Designing a nanobody against an ABM domain-containing protein

An arginine on a helix marked the site studied here, on an ABM domain-containing protein. Around it lay leucines, a tryptophan and a strand bearing isoleucines and charged residues.

Target sequence: MVVLQIEHKVQNFDSWKKAFENDPIDRKKSGVRSYRIYRPGDDPNYVIIDLEFENLETAQNALSALRNLWTKVEGTVMFNPQIRILDLVETKVY

Starting nanobody sequence: QVQLVESGGGLVQPGGSLRLSCAASGFRISYYDMTWVRQAPGKGPEWIATIYMEGKTKYADSTKGRFTISRDNAKNTLYLQMTSLKPEDTALYYCARAPRGYKARGEYDYRGPGTQVTVSS

The predicted pose of the binder on its target:
């Protein structure tokens, strides 16, 4: 299990969220198994997004699609995305 | 400890070919954007090529079509295949790990000491 973690500033969260919901890369077809969206409690115009994938190759393919998208939308609804690939080591529910 | 160690430099005649290697340790190169940069004597650093963590590549105009960046994730090694070498390609070549921004190019948080490439008759 691999997580592609993306974080960036947004101009307006509600506008960004609508753009995200339009799903321009087709997240399911791109191999996204689930996602979580976080807003820092001290910064309402910033987002952290975890996209979960089965493996590194699937995450890398989705990232290629995202980089193509970002050439079109960076500087408008969102700014300078920062990217990290994470290995999911453990999940525990209590 | 992040470490990058280049090899494969040397003296080569104009029109020749050379393959540079960059052995990485302390991190997995498939999780980062990786870059080749060169610096000629008396000049500032010049960005050559980037391979993004997803495998997409981008090249400087000066070397496009002659140089190929690649990686072997299993060996944790970055490569630069150079062909049709010219005297102006003479420089110290080093690999570098880029920052996490989606457009990082020529910027880095770690670099190696470099390997010298000299193109001369």
């Amino acid at each position: 299990m691999v997580v592609l973690q993306i974080e960036h500033k947004v101009q307006n969260f509600d506008s960004w969220k609508k753009a995200f919901e339009n799903d321009p890369i087709d997240r399911k077809k791109s191999g996204v198994r689930s996602y979580r969206i976080y807003r820092p409690g001290d910064d309402p115009n910033y987002v952290i997004i975890d996209l979960e994938f089965e493996n590194l190759e699937t995450a890398q393919n989705a990232l290629s699609a995202l980089r193509n998208l970002w050439t079109k939308v960076e500087g408008t609804v969102m700014f300078n995305p920062q990217i990290r690939i994470l290995d999911l080591v453990e999940t525990k529910v209590y | 400890q992040v470490q990058l160690v280049e090899s494969g430099g040397g003296l080569v005649q104009p029109g020749g070919s050379l393959r540079l290697s960059c052995a990485a340790s302390g991190f997995r190169i498939s999780y980062y954007d990786m870059t080749w940069v060169r610096q000629a004597p008396g000049k500032g650093p010049e960005w050559i090529a980037t391979i993004y963590m997803e495998g997409k590549t981008k090249y400087a105009d000066s070397t496009k079509g002659r140089f190929t960046i690649s990686r072997d994730n299993a060996k944790n090694t970055l490569y630069l295949q150079m062909t049709s070498l010219k005297p102006e390609d003479t420089a110290l070549y080093y690999c570098a790990r880029a920052p996490r921004g989606y457009k990082a190019r020529g910027e880095y948080d770690y670099r190696g000491p470099g390997t010298q490439v000299t193109v001369s008759s």

The structures and all effects on binding came from a prediction model, so they are presumably sensible estimates, but none was measured. Residues are numbered sequentially along each chain, without an antibody numbering scheme.

At the start, the nanobody's Asp33 and Glu54 formed salt bridges with that arginine, target Arg67, and its Tyr52 lay against it. Binder Tyr31 and Met53 covered hydrophobic residues, while Arg100 and Tyr102 in CDR3 paired backbone to backbone with the target. Each variant was made from, and compared with, the best design so far, called the parent sequence.

With the swap E54D in CDR2, predicted affinity fell. Glu54 had stretched along target Gln60, Leu63 and Ser64 to pair with Arg67. Aspartate, one methylene shorter, hydrogen-bonded to Ser64 and lost both Leu63 and the salt bridge, while binder Met53 lost touch with target Ile83. Charge without reach was apparently insufficient.

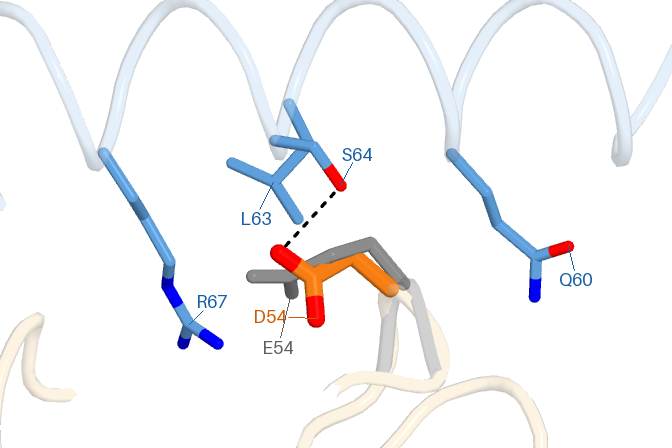
E54D beside target Gln60, Leu63, Ser64 and Arg67, with the old side chain gray, the new one orange and target residues blue. These views use one predicted model apiece and draw its polar contacts as dashes; some don't hold up in repeat predictions, and the text doesn't count them.

A98D in CDR3 left computed binding about the same, and the parent sequence stayed. Neither side chain made a lasting contact with the target. Elsewhere, the backbone of binder Ser30 gained a hydrogen bond to target Gln60, while binder Tyr102 lost its packing against target Glu74 and its backbone bond with Pro81.

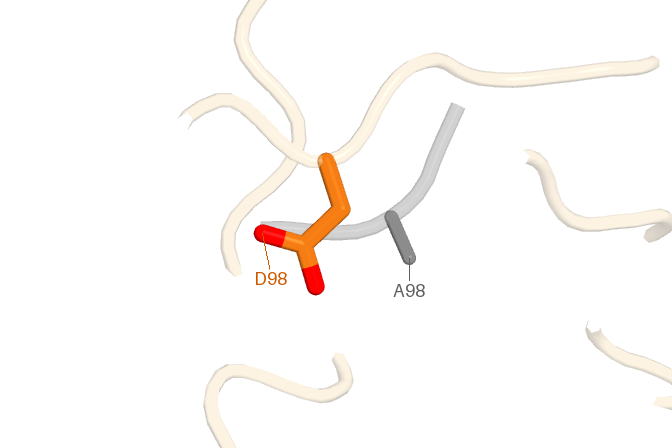
A98D, with no target residue near enough to draw.

The Y102F variant was predicted to bind about as well as the parent sequence and was not adopted. Phenylalanine kept the ring's contacts with target Trp70, Glu74 and Pro81 and added Thr71, but the hydrogen bonds to Glu74 and Arg67 disappeared. This suggested that the hydroxyl was dispensable.

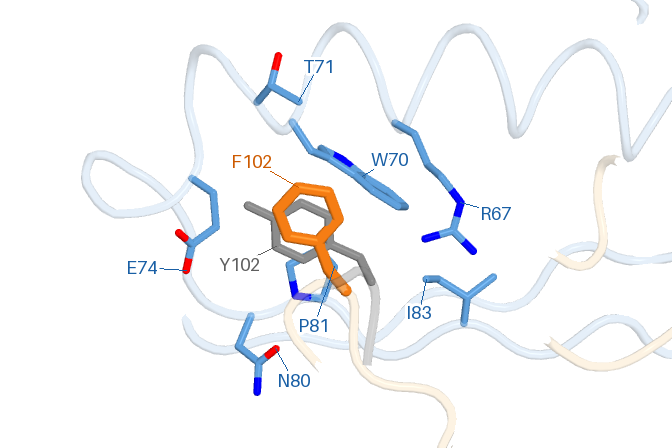
Y102F among target Arg67, Trp70, Thr71, Glu74 and Pro81.

E54F sent predicted affinity down sharply. A phenyl ring offered no charge to replace glutamate's salt bridge with target Arg67. That was a plausible cause, although the complex was too uncertain for new contacts to be read.

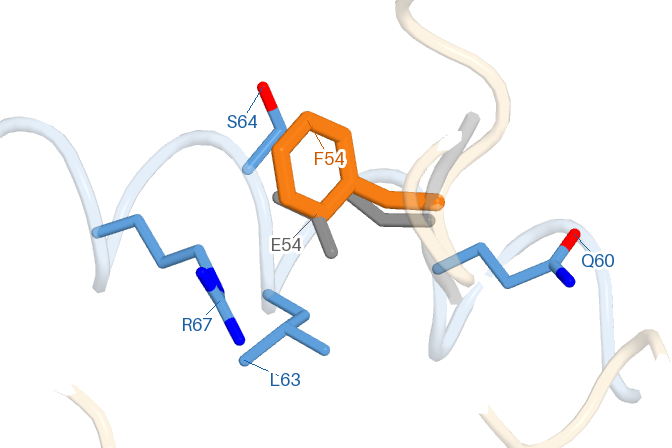
E54F with target Gln60, Leu63, Ser64 and Arg67.

After E54N, computed binding went far down, and the nanobody could not be placed reliably. Asparagine is about the size of aspartate but neutral, so its heavier penalty suggested that a negative charge near target Arg67 helped even without a direct salt bridge.

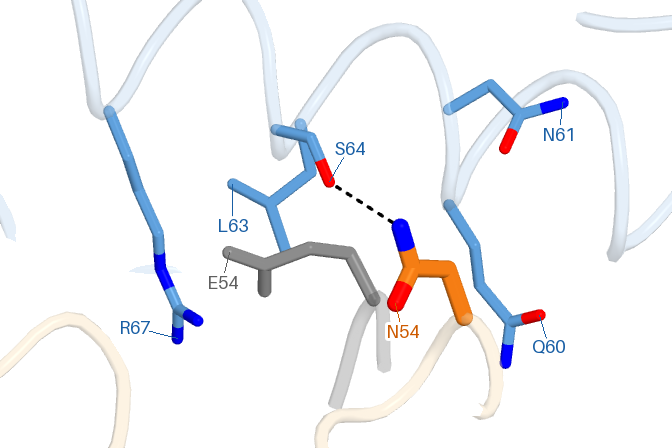
E54N near target Gln60, Asn61, Leu63, Ser64 and Arg67.

A variant combining Y31N and D33E in CDR1 with K56L in CDR2 was predicted to bind much worse. In the parent sequence, Tyr31 had rested on target Leu56 and Ile85 and hydrogen-bonded to Asp87, Asp33 had paired with target Arg67, and Lys56 had bonded to target Asn68. No dependable structure emerged, and the loss could not be assigned to one swap.

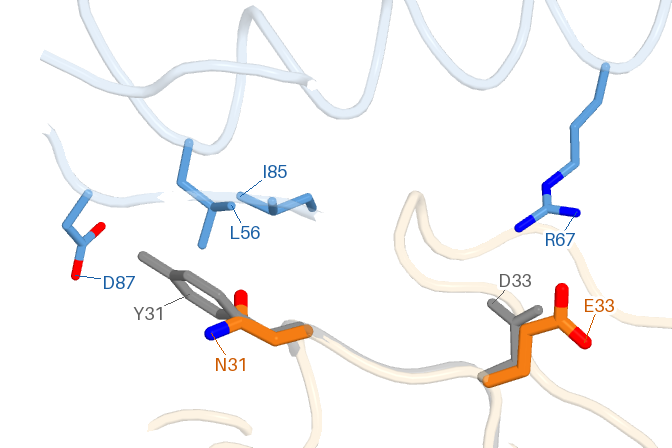
Y31N and D33E laid onto the parent pose, with target Leu56, Arg67, Ile85 and Asp87.

Y102W increased predicted affinity, and this variant became the parent sequence. Tryptophan kept tyrosine's backbone hydrogen bonds to target Arg67 and Pro81 and its packing against Trp70, Glu74 and Pro81, and it also reached Thr71 and Asn80. The broader ring probably more than repaid the lost hydrogen bond to Glu74. Binder Ser30 also gained a backbone bond to target Gln60.

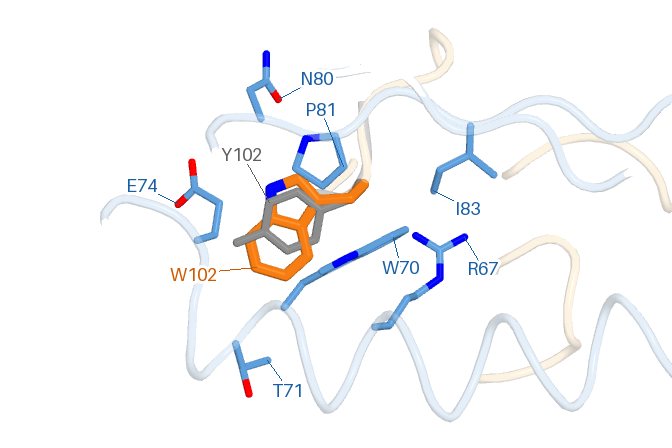
Y102W among target Trp70, Thr71, Glu74, Asn80 and Pro81.

Predicted affinity fell steeply with E54W, and the model found no trustworthy arrangement of the two proteins. As with phenylalanine, a bulky neutral ring was presumably a poor substitute for a flexible acid that ran along the target helix to Arg67.

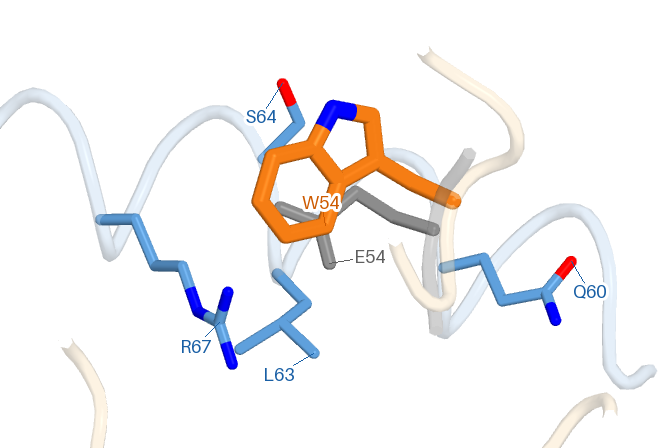
E54W beside target Gln60, Leu63, Ser64 and Arg67.

The CDR2 swap M53Y brought a large decrease in predicted affinity. Methionine had nestled against target Leu63, Ile83 and Ile85. A rigid ring with a polar tip may not have fitted that hydrophobic patch, but the variant's placement was too doubtful to show this.

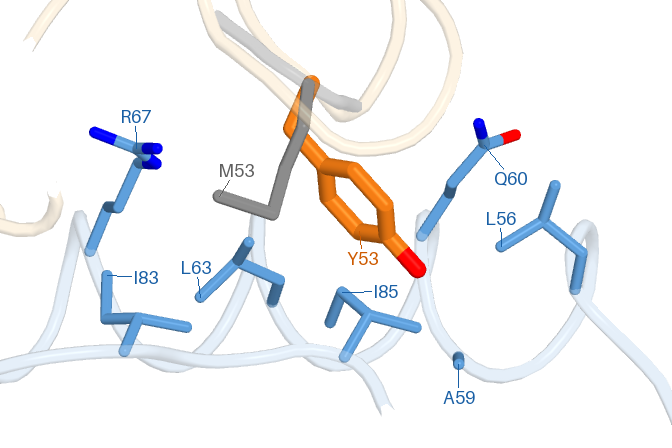
M53Y with target Leu56, Gln60, Leu63, Ile83 and Ile85.

With D33E alone, computed binding went down heavily. Aspartate had formed a salt bridge with target Arg67, whereas glutamate held no stable contact. The hydrogen bonds from binder Ser30 to target Gln60 and from binder Lys56 to target Asn68 also vanished. Length seemed to matter again, except that position 33 favored the shorter acid.

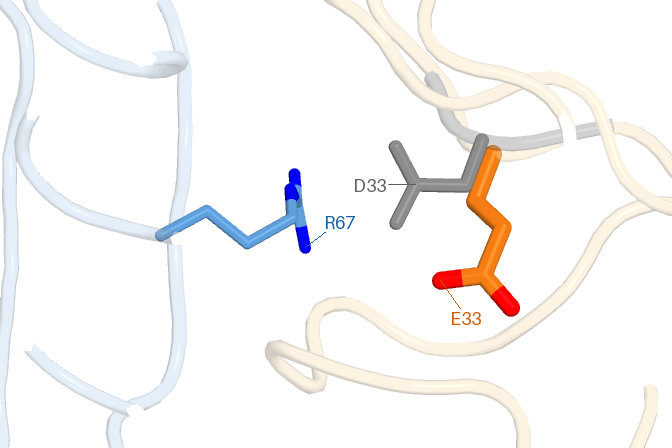
D33E and target Arg67.

The E54H variant was predicted to bind far worse. Histidine still lay against target Gln60, Ser64 and Arg67 and even hydrogen-bonded to the arginine, but the salt bridge and the Leu63 contact were gone. A hydrogen bond from a mostly neutral ring apparently could not stand in for the charge pair.

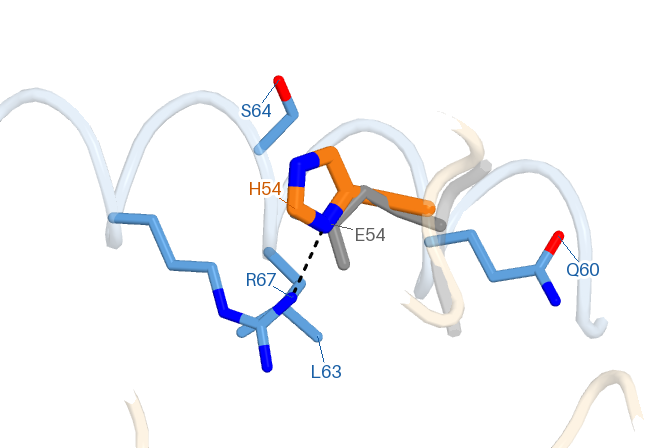
E54H near target Gln60, Leu63, Ser64 and Arg67.

When D33E, Y52R and R100S were made together, predicted affinity decreased greatly. Binder Glu33 again failed to engage target Arg67, and binder Arg52 put a positive charge beside it. Binder Arg100 had made a salt bridge with target Glu7 and a backbone bond with Ile83, but serine only grazed Ile83 and Arg84. The nanobody shifted, losing hydrogen bonds from its Ser30, Lys56 and Trp102. Because D33E was very costly by itself, the other swaps could not be judged.

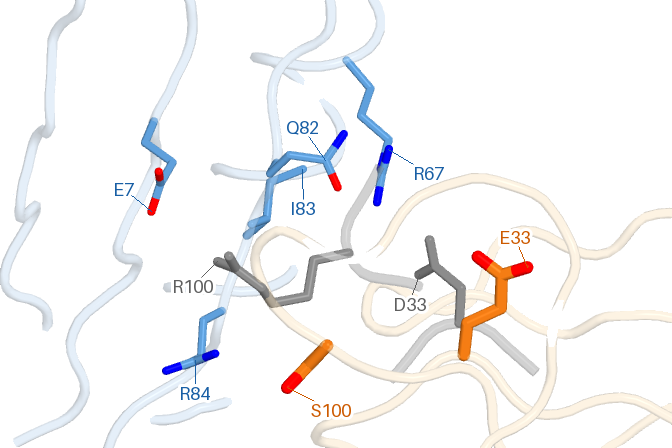
R100S and D33E with target Glu7, Arg67, Gln82, Ile83 and Arg84.

Computed binding went up with M53I, which joined Trp102 in the parent sequence. Isoleucine kept the backbone bond to target Gln60 and the packing against Leu63 and Ile85, though not Ile83. Binder Gly101 gained a backbone bond to target Gln82, while binder Ser30 and Glu54 let go of target Gln60 and Leu63, respectively. These exchanges did not clearly explain the gain. Perhaps a compact, branched side chain fitted the patch while giving up less freedom than methionine.

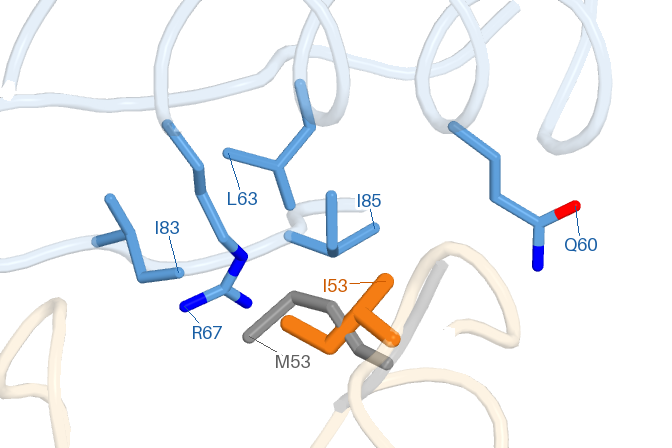
M53I beside target Gln60, Leu63, Ile83 and Ile85.

For the combination of Y31L, E54D and W102F, predicted affinity fell a long way. Leucine kept target Leu56 and Ile85 but lost Asp87, and aspartate again bonded to target Ser64 in place of Arg67. Phenylalanine retained much of tryptophan's packing, but its backbone bonded to target Asn80 and no longer to Arg67. Binder Tyr52 also came away from that arginine. New links from binder Lys56 to target Ser64 and from binder Lys103 to target Glu74 evidently did not compensate. E54D probably contributed, given its earlier result, but its share was unknown.

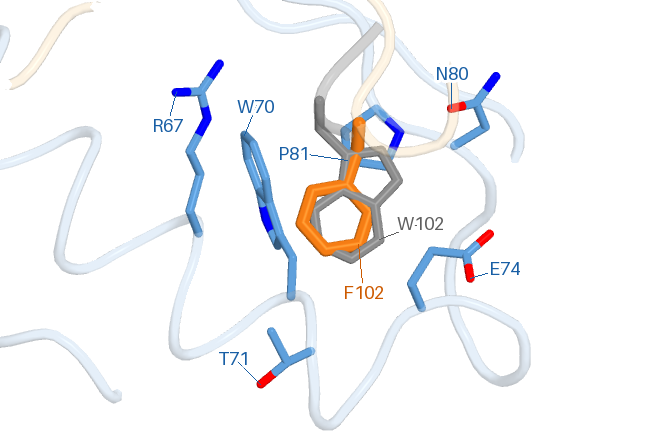
W102F among target Arg67, Trp70, Thr71, Glu74, Asn80 and Pro81.

The variant carrying Y52R, K58E and P99S was predicted to bind better, and all three swaps entered the parent sequence. Like the tyrosine before it, binder Arg52 lay against target Arg67, now bringing like charges together. Binder positions 58 and 99 had no persistent target contact before or after, so the contacts left the gain unexplained. Arginines can stack when nearby acids offset their charge, as binder Asp33 and Glu54 might have done, but no single swap could be credited.

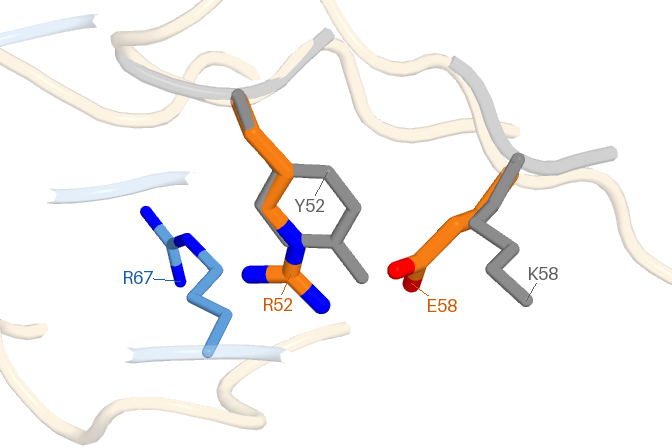
Y52R and K58E with target Arg67.

With R52Y, R100Y and W102Y, computed binding went down markedly. Binder Tyr52 still touched target Arg67. Binder Tyr100 kept the backbone bond with target Ile83 and hydrogen-bonded to Arg84, but gave up the Glu7 salt bridge and the packing against Gln82 and Ile83. Binder Tyr102 no longer reached target Thr71 or Asn80, and binder Gly101 lost its bond to target Gln82. Undoing the tryptophan likely accounted for some of the loss, though the three effects could not be separated.

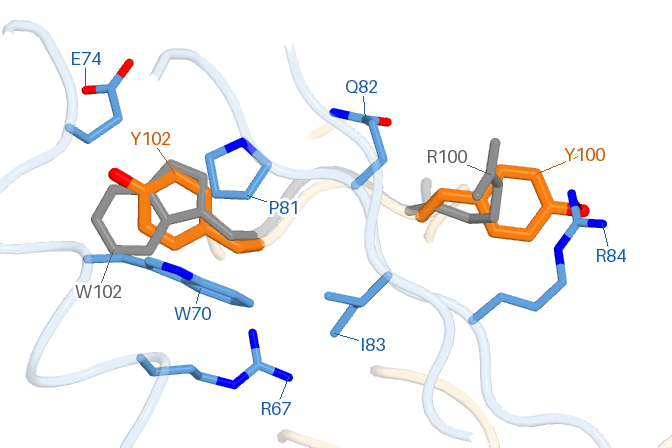
W102Y and R100Y with target Arg67, Trp70, Glu74, Pro81, Gln82, Ile83 and Arg84.

The best design overall therefore carried Y52R, M53I, K58E, P99S and Y102W. It was predicted to bind far better than the starting nanobody, and its interface was modelled with confidence.

Final nanobody sequence: QVQLVESGGGLVQPGGSLRLSCAASGFRISYYDMTWVRQAPGKGPEWIATIRIEGKTEYADSTKGRFTISRDNAKNTLYLQMTSLKPEDTALYYCARASRGWKARGEYDYRGPGTQVTVSS

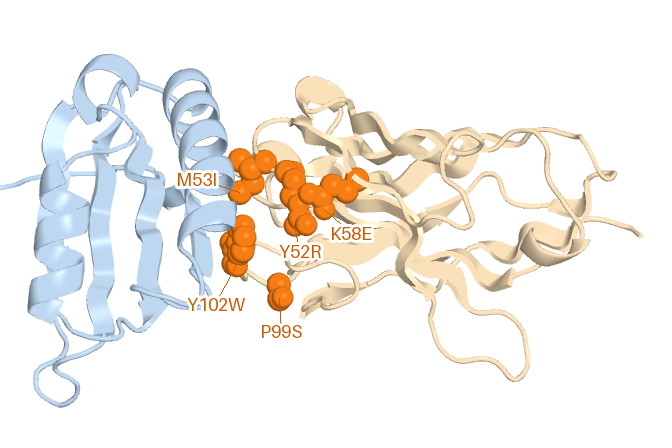
The whole final complex, with the target pale blue, the binder pale orange and side chains that differ from the start as orange spheres.

Above all, the predictions favored a binder that met target Arg67 with acids of particular lengths, aspartate at 33 and glutamate at 54. They preferred a compact hydrophobic isoleucine at binder position 53, against target Leu63 and Ile85, and a broad tryptophan ring at 102, spanning target Trp70, Thr71, Glu74, Asn80 and Pro81. Binder Arg52, Glu58 and Ser99 were supported only as a set. The favored interface also kept binder Arg28 and Tyr31 at target Asp87, and binder Arg100 paired with target Glu7 while the CDR3 backbone bonded along Pro81 to Ile83, although those three side chains were never swapped alone. The changes to avoid, by these predictions, were shortening or neutralizing the acid at 54, lengthening the acid at 33, and placing a bulky ring such as tyrosine at 53.